The target was the GxxExxY protein from Gemmatimonas sp.

Target sequence: MKGGKPAAVIVAAMRYLLDSLTDRLLACYDGVRRQLPLGLELSSYVRALALDCRRAGMQTVCDRPFDVRYGGEVVGQYRAALVVDGLVLVEPRQANRLTAIDQRHLLGALRTSGLPLGLVLNFGARRESCRVELWPAVARVAEPRPSGPGLAG

Starting minibinder sequence: MYDIPFNGVNIPVDLDLKLGEVRTYDVAPYTVKVIFEYNDRLKIYETVITIYRKKDGEELARIYLYD

Predicted starting complex, target first:
């Protein structure tokens, strides 16, 4: 066990960092919901969210592609609507209610992207969100990589 | 019933919990904990689903549902 419990320590430290980031991100989400009317194109909410996040000091990448791999071969592409600070994957919805389908998609997106945390944010009438943390990816993010970034972000 | 697909295993959980109620599920190779609680930091209620690897208790994933 000498130096061999980095996963639990890494998870706790990363969760603390990610809580601070997601609190600021959710404040931006609330701001967008207050300032834009319902029924706009989903891309308008995403662009407004990205703008407010940038003004709050967060980095954003819209429409961020990730390769889908099977047996070492690329078989497709998943495009995340928004990635914040290279750590948080954001998927917007315009739904009456969020359901387990939304959580399922988010988990698949995290597995595909290798990112540690995802949010589904509803821009429909109901203020709803879902947060998913996937800790094997968090452990990889916290460790430096020799030839590239820890996560695609 | 709320179905969580995780690494090729389907984990059905019941989200009809009372405040502070904890439910635990054993769906090999995982242990899953579900709690309904008030989050004081965010000032909202949340359902938290935590997935552990059964053999060593390591937390693998955590899902927070907010409404």
């Amino acid at each position: 066990m000498k130096g061999g419990k980095p996963a639990a320590v890494i998870v706790a430290a990363m969760r603390y960092l990610l809580d601070s980031l997601t609190d600021r991100l959710l404040a931006c989400y609330d701001g967008v919901r207050r300032q834009l009317p319902l029924g706009l194109e989903l891309s308008s909410y995403v662009r407004a969210l990205a703008l407010d996040c940038r003004r709050a000091g967060m980095q954003t990448v819209c429409d961020r592609p990730f390769d889908v791999r099977y047996g070492g071969e690329v078989v497709g592409q998943y495009r995340a609507a928004l990635v914040v600070d290279g750590l948080v994957l954001v998927e917007p919805r315009q739904a009456n209610r969020l359901t387990a389908i939304d959580q399922r998609h988010l988990l698949g997106a995290l597995r595909t992207s290798g990112l540690p945390l995802g949010l589904v944010l509803n821009f429909g009438a109901r203020r709803e969100s879902c947060r998913v943390e996937l800790w094997p990816a968090v452990a990889r993010v916290a460790e430096p990589r020799p030839s590239g970034p820890g996560l695609a972000g | 019933m709320y179905d969580i697909p995780f690494n090729g295993v389907n984990i059905p959980v019941d989200l009809d919990l009372k405040l502070g109620e904890v439910r635990t599920y054993d769906v090999a190779p995982y242990t899953v904990k579900v709690i309904f609680e008030y989050n004081d930091r965010l000032k909202i209620y949340e359902t938290v689903i935590t997935i552990y690897r059964k053999k060593d208790g390591e937390e693998l994933a955590r899902i927070y549902l907010y409404d």

Every complex described here was modeled, and every binding outcome is a prediction rather than a measurement.

## Variant 1: R62K

R62K, in the binder's sixth strand, ranked lower than the starting design. Lysine kept the backbone hydrogen bond to target E133 but lost arginine's packing against target R15, and binder F6 left target L134. Those losses may have outweighed the relief of separating two positive charges.

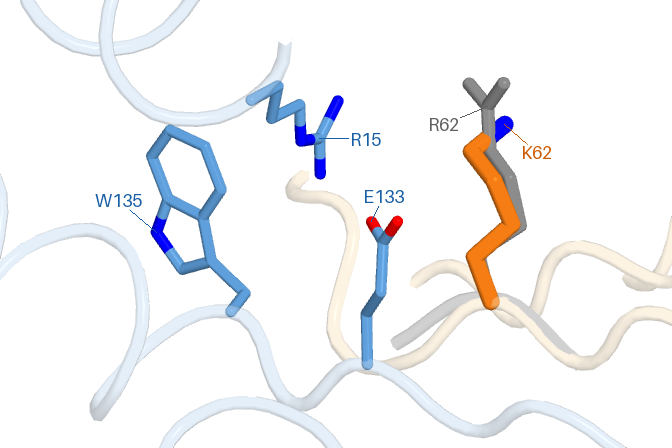
R62K beside target R15, E133 and W135, with the old side chain gray, the new one orange and target residues blue. Dashes in these pictures mark polar contacts in a single prediction; the text goes by what most predictions agree on, which may be fewer bonds.

## Variant 2: I4M+L60F

I4M+L60F was predicted to bind far more weakly than the start. Position 4, in the first strand, still only grazed the target. Binder F60 kept its backbone bond to target W135 and reached P136, but binder I63 lost its packing against target Q103. These modest changes did not clearly explain the drop.

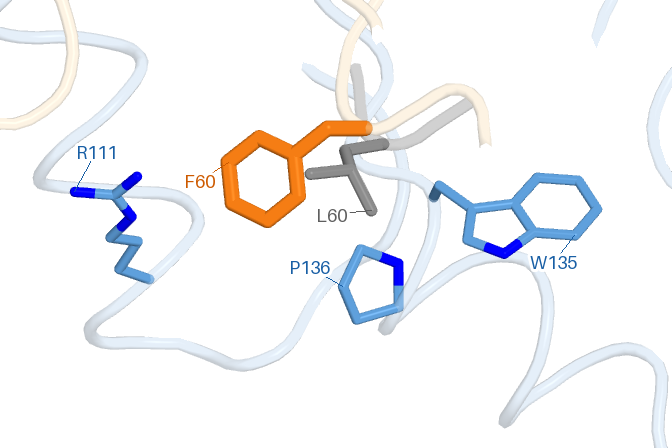
L60F with target R111, W135 and P136.

## Variant 3: A61L

A61L left the ranking about level, so the start remained the running best. Alanine, in the sixth strand, had hardly reached the target, whereas leucine rested against its hydrophobic L107 and L134. Binder F6 lost L134, however, so one nonpolar contact may simply have replaced another.

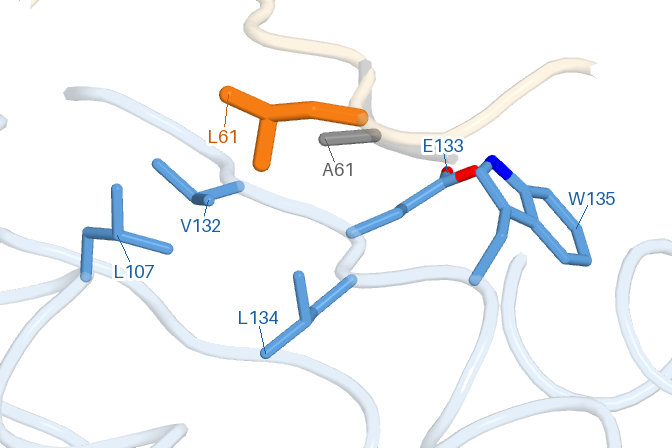
A61L with target L107 and V132 through W135.

## Variant 4: N7Q+L65V

N7Q+L65V ranked far lower. The longer glutamine lost the binder loop's hydrogen bond to target R111, and the shorter valine gave up packing against target C130. The salt bridge from binder R41 to target D19 also disappeared. Both swaps were chemically conservative, yet each removed a contact.

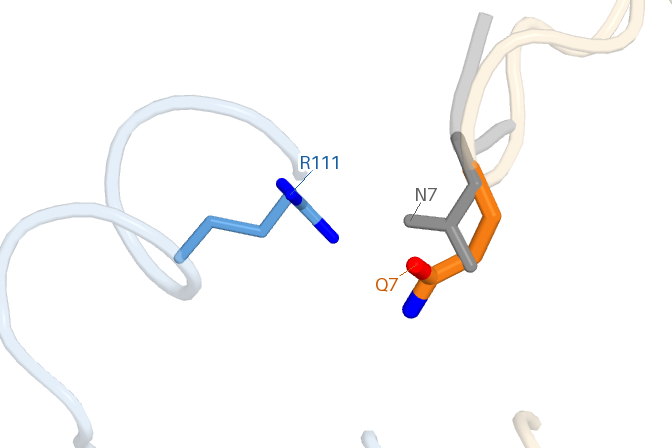
N7Q with target R111.

## Variant 5: P5E+R41K+L42Y+A61L

P5E+R41K+L42Y+A61L ranked higher and became the running best. In a binder loop, Y42 hydrogen-bonded to target D23 and lay against D23 and L26, on a helix that leucine had only brushed. Neighboring K41 kept the salt bridge to target D23, lost the one to D19, and no longer sat near the positive R131.

Binder L61 again met target L107 and L134, while E5 lost proline's contact with target R104. The loop's new fit plausibly helped, but no single swap could be credited.

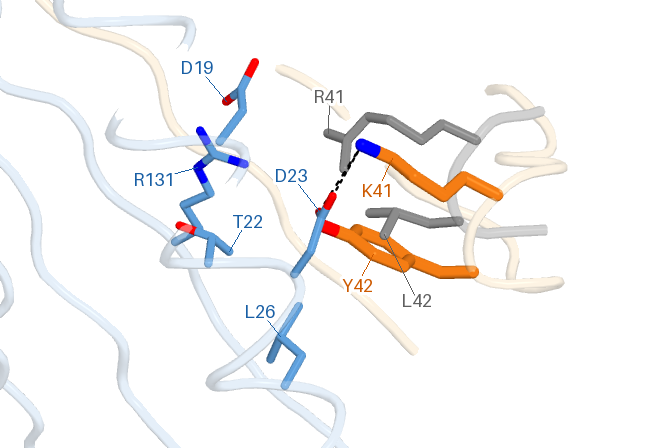
R41K and L42Y with target D19, T22, D23, L26 and R131.

## Variant 6: E59Y+L61Y+I63V+Y66H

Predicted binding was much weaker with E59Y+L61Y+I63V+Y66H. Binder Y59 traded a salt bridge with target R15 for hydrogen bonds, and H66 lost tyrosine's packing against target R131. Binder V63 kept its partners, while Y61 added a hydrogen bond to target Q103. The new polar contacts apparently did not repay the losses.

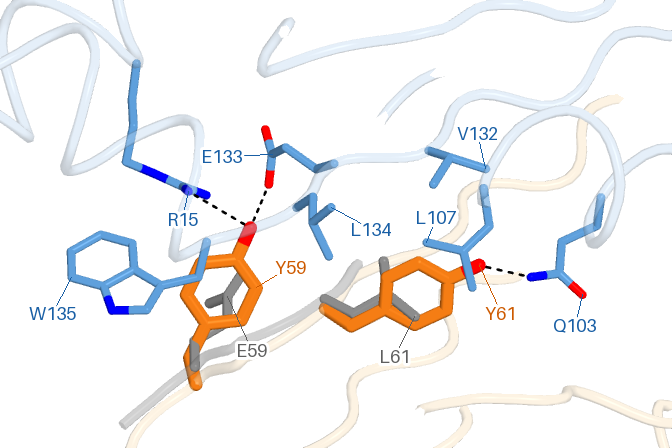
L61Y and E59Y with target R15, Q103, L107 and V132 through W135.

## Variant 7: Y2H+L61V

Y2H+L61V ranked far below the running best. Histidine kept the first strand's contacts with target A100 and Q103 and added a hydrogen bond to the latter. Valine still reached target L107 but no longer L134, making lost hydrophobic coverage a plausible, though unisolated, cause.

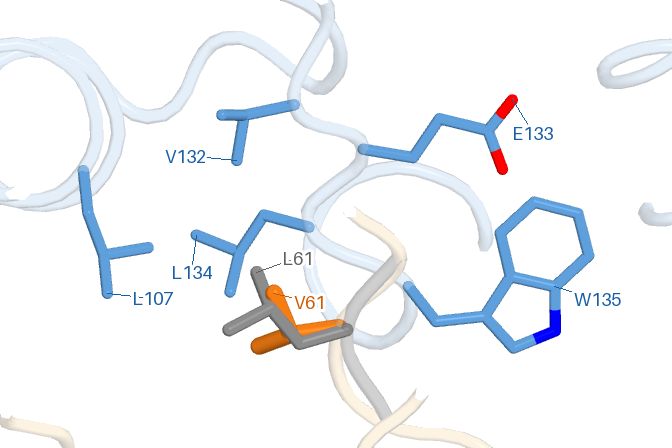
L61V with target L107 and V132 through W135.

## Variant 8: I4Y+N7S+K41R+I44V

With I4Y+N7S+K41R+I44V, the design ranked much lower. The binder adopted a different pose, in which none of the new residues held a steady contact. The hydrogen bond to target R111 and the salt bridge to D23 were gone, but the rearrangement obscured which swap was responsible.

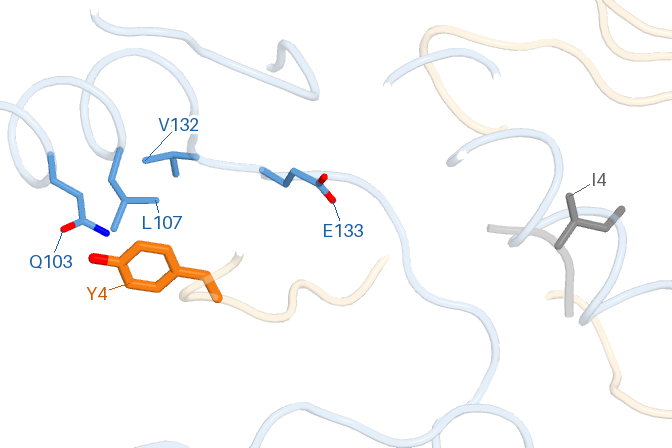
I4Y with target Q103, L107, V132 and E133, the old binder laid onto the new pose.

## Variant 9: Y42R+D67L

Y42R+D67L made little difference to the ranking and was not kept. Arginine formed salt bridges with target D19 and D23, but gave up L26 and sat near the positive R131. At the binder's C-terminus, leucine removed both a salt bridge to target R97 and a like-charge pairing with E128. Gains and losses seemed to cancel.

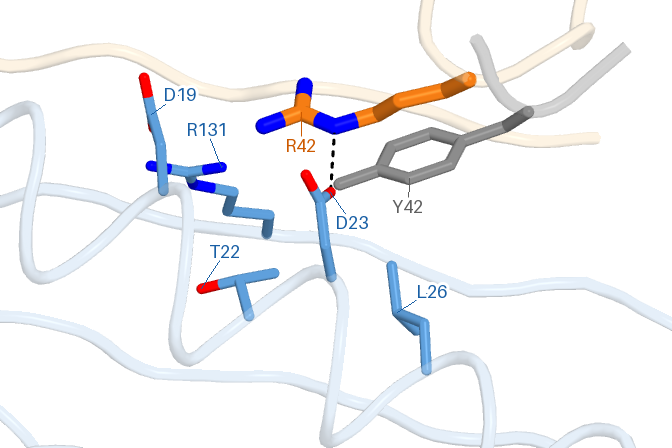
Y42R with target D19, T22, D23, L26 and R131.

## Variant 10: I63N

I63N alone ranked far lower. Isoleucine had nestled against target Q103 and V132 from the middle of the sixth strand. With asparagine, the binder could not be placed reliably, suggesting that this nonpolar side chain helped anchor the interface.

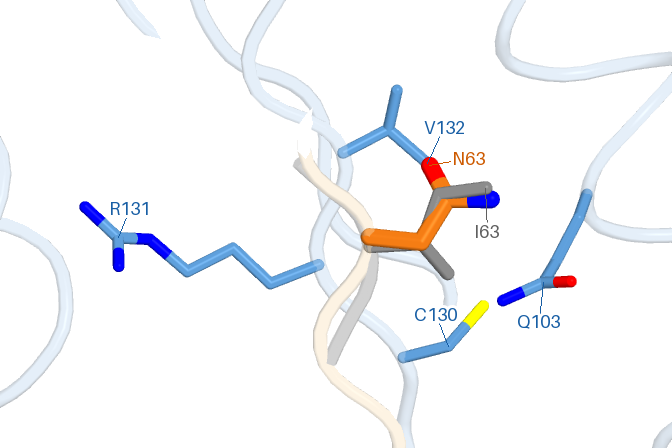
I63N with target Q103, C130, R131 and V132.

## Variant 11: Y66N

The Y66N variant was predicted to bind more weakly. Asparagine preserved the backbone bond to target S129 and added hydrogen bonds to R127 and S129, but tyrosine's packing against S129 and R131 vanished. A broad aromatic face was probably worth more here than extra polar bonds.

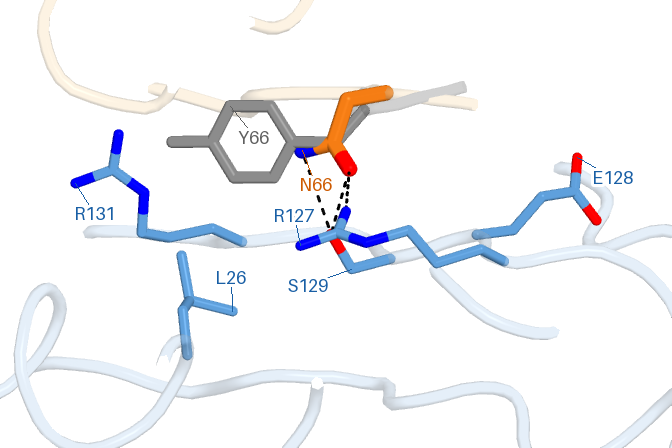
Y66N with target L26, R127, E128, S129 and R131.

## Variant 12: I4V+L61N+L65I+D67Y

I4V+L61N+L65I+D67Y fell far below the running best. Binder position 4 stayed marginal, but the sixth strand loosened at each swapped site. N61 only skimmed target L107 and L134, I65 lost target C130, and Y67 lost the salt bridge to target R97. Any of these could have contributed.

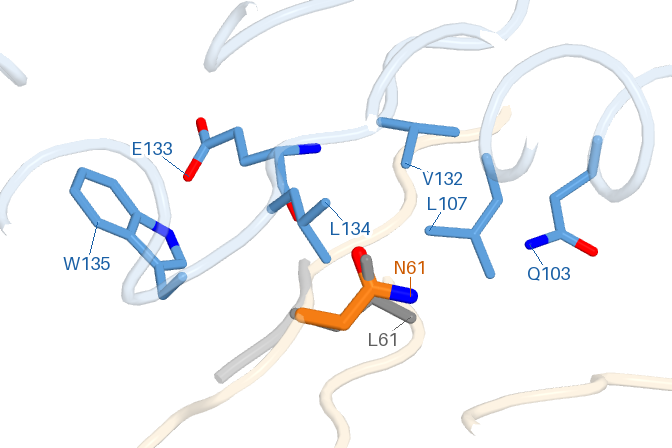
L61N with target Q103, L107 and V132 through W135.

## Variant 13: R62K+Y64W

R62K+Y64W was predicted to bind more tightly, and both swaps were carried forward. The backbone bonds to target E133 and R131 persisted, and tryptophan spread across both residues, where tyrosine had covered only R131. Binder K62 remained near target R15. Since R62K alone had ranked lower, the larger ring was the likelier source of the gain, although that earlier test used a different background.

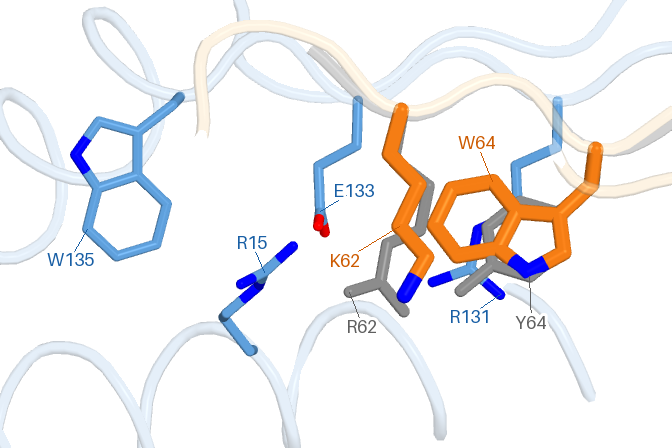
Y64W and R62K with target R15, R131, E133 and W135.

## Variant 14: E37N

E37N ranked higher and joined the running best. Neither residue at this fourth-strand position made steady contact with the target, so the effect was presumably indirect. Binder Y42 and K43 gained backbone hydrogen bonds to target R127, and binder I44 settled against it. Binder K62 also lost its like-charge pairing with target R15, while Y66 lost contact with target L26.

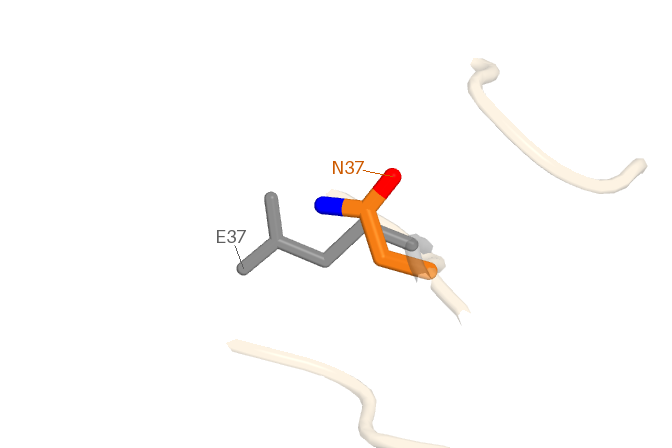
E37N, with no target residue close enough to draw.

## Variant 15: K41H+I44D+I63W+Y66G

K41H+I44D+I63W+Y66G ranked much lower. The pose changed: binder H41 met target A27, D30 and R34 instead of D23, and binder G66 bonded to the backbone of target R127 instead of S129. Bulky W63 left target V132, and D44 only grazed target R127. Together, the swaps appeared to disrupt the alignment of the paired strands.

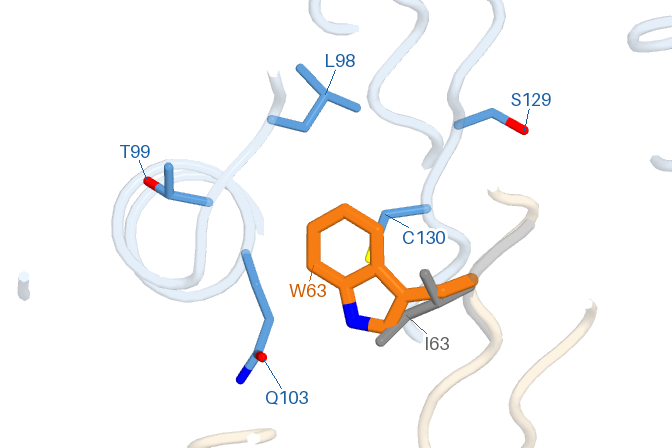
I63W with target L98, T99, Q103, S129 and C130, the old binder laid onto the new pose.

## Variant 16: E5L+I63L

Weaker binding was predicted for E5L+I63L. Binder position 5 remained peripheral. L63 kept target Q103 but lost V132, and binder L61 lost target L107. This suggested that isoleucine's shape mattered as well as its hydrophobicity, though E5L could not be excluded.

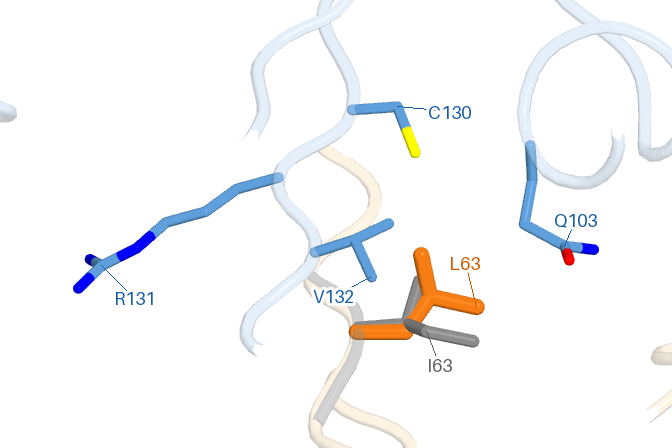
I63L with target Q103, C130, R131 and V132.

## Variant 17: Y42F+Y66F

Y42F+Y66F ranked lower. Both rings still lay against the target without their hydroxyls, but F42 could not hydrogen-bond to target D23. Binder K41 lost its salt bridge there too, and binder residues 42 to 44 released target R127. The Y42 hydroxyl may therefore have helped position the whole loop.

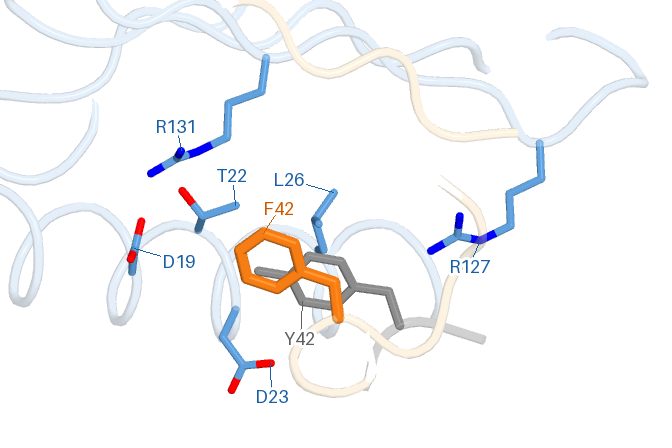
Y42F with target D19, T22, D23, L26, R127 and R131.

## What the predictions favor

The overall best was variant 14, which carried P5E+E37N+R41K+L42Y+A61L+R62K+Y64W. It ranked far higher than the start, with a confidently predicted interface.

Final sequence: MYDIEFNGVNIPVDLDLKLGEVRTYDVAPYTVKVIFNYNDKYKIYETVITIYRKKDGEELLKIWLYD

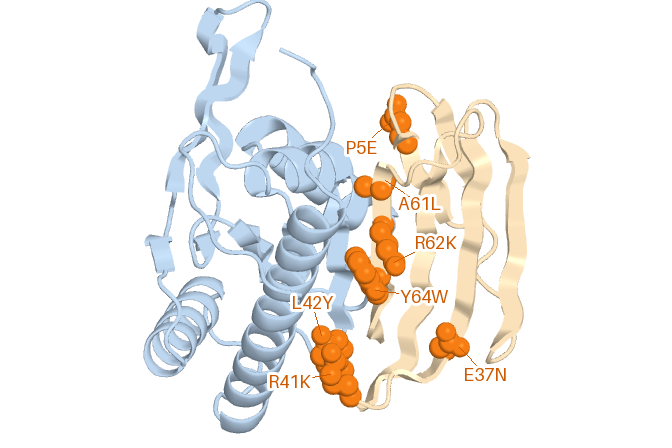
The final complex, with the target pale blue, the binder pale orange and side chains that differ from the start as orange spheres.

The predictions favor a binder strand, residues 60 to 66, paired backbone to backbone with target S129, R131, E133 and W135. One face carries fitted aliphatic side chains: L61 against target L107 and L134, I63 against target Q103 and V132, and L65 against target C130. The other carries broad aromatics, W64 and Y66, over target S129, R131 and E133.

Beside the strand, the favored loop offers target D23 a positive K41 and a hydroxyl-bearing Y42, with N37 apparently helping it engage target R127. Around the edges, binder N7, E59 and D67 supply polar or acidic partners for target R111, R15 and R97, respectively.

The predictions argue most directly against a small polar residue such as asparagine at binder position 63 or 66. Evidence from combined swaps also discourages reshaping L61, I63 or L65, replacing N7, or swapping Y42 for phenylalanine. Added hydrogen bonds did not rescue variants that gave up packing along the strand.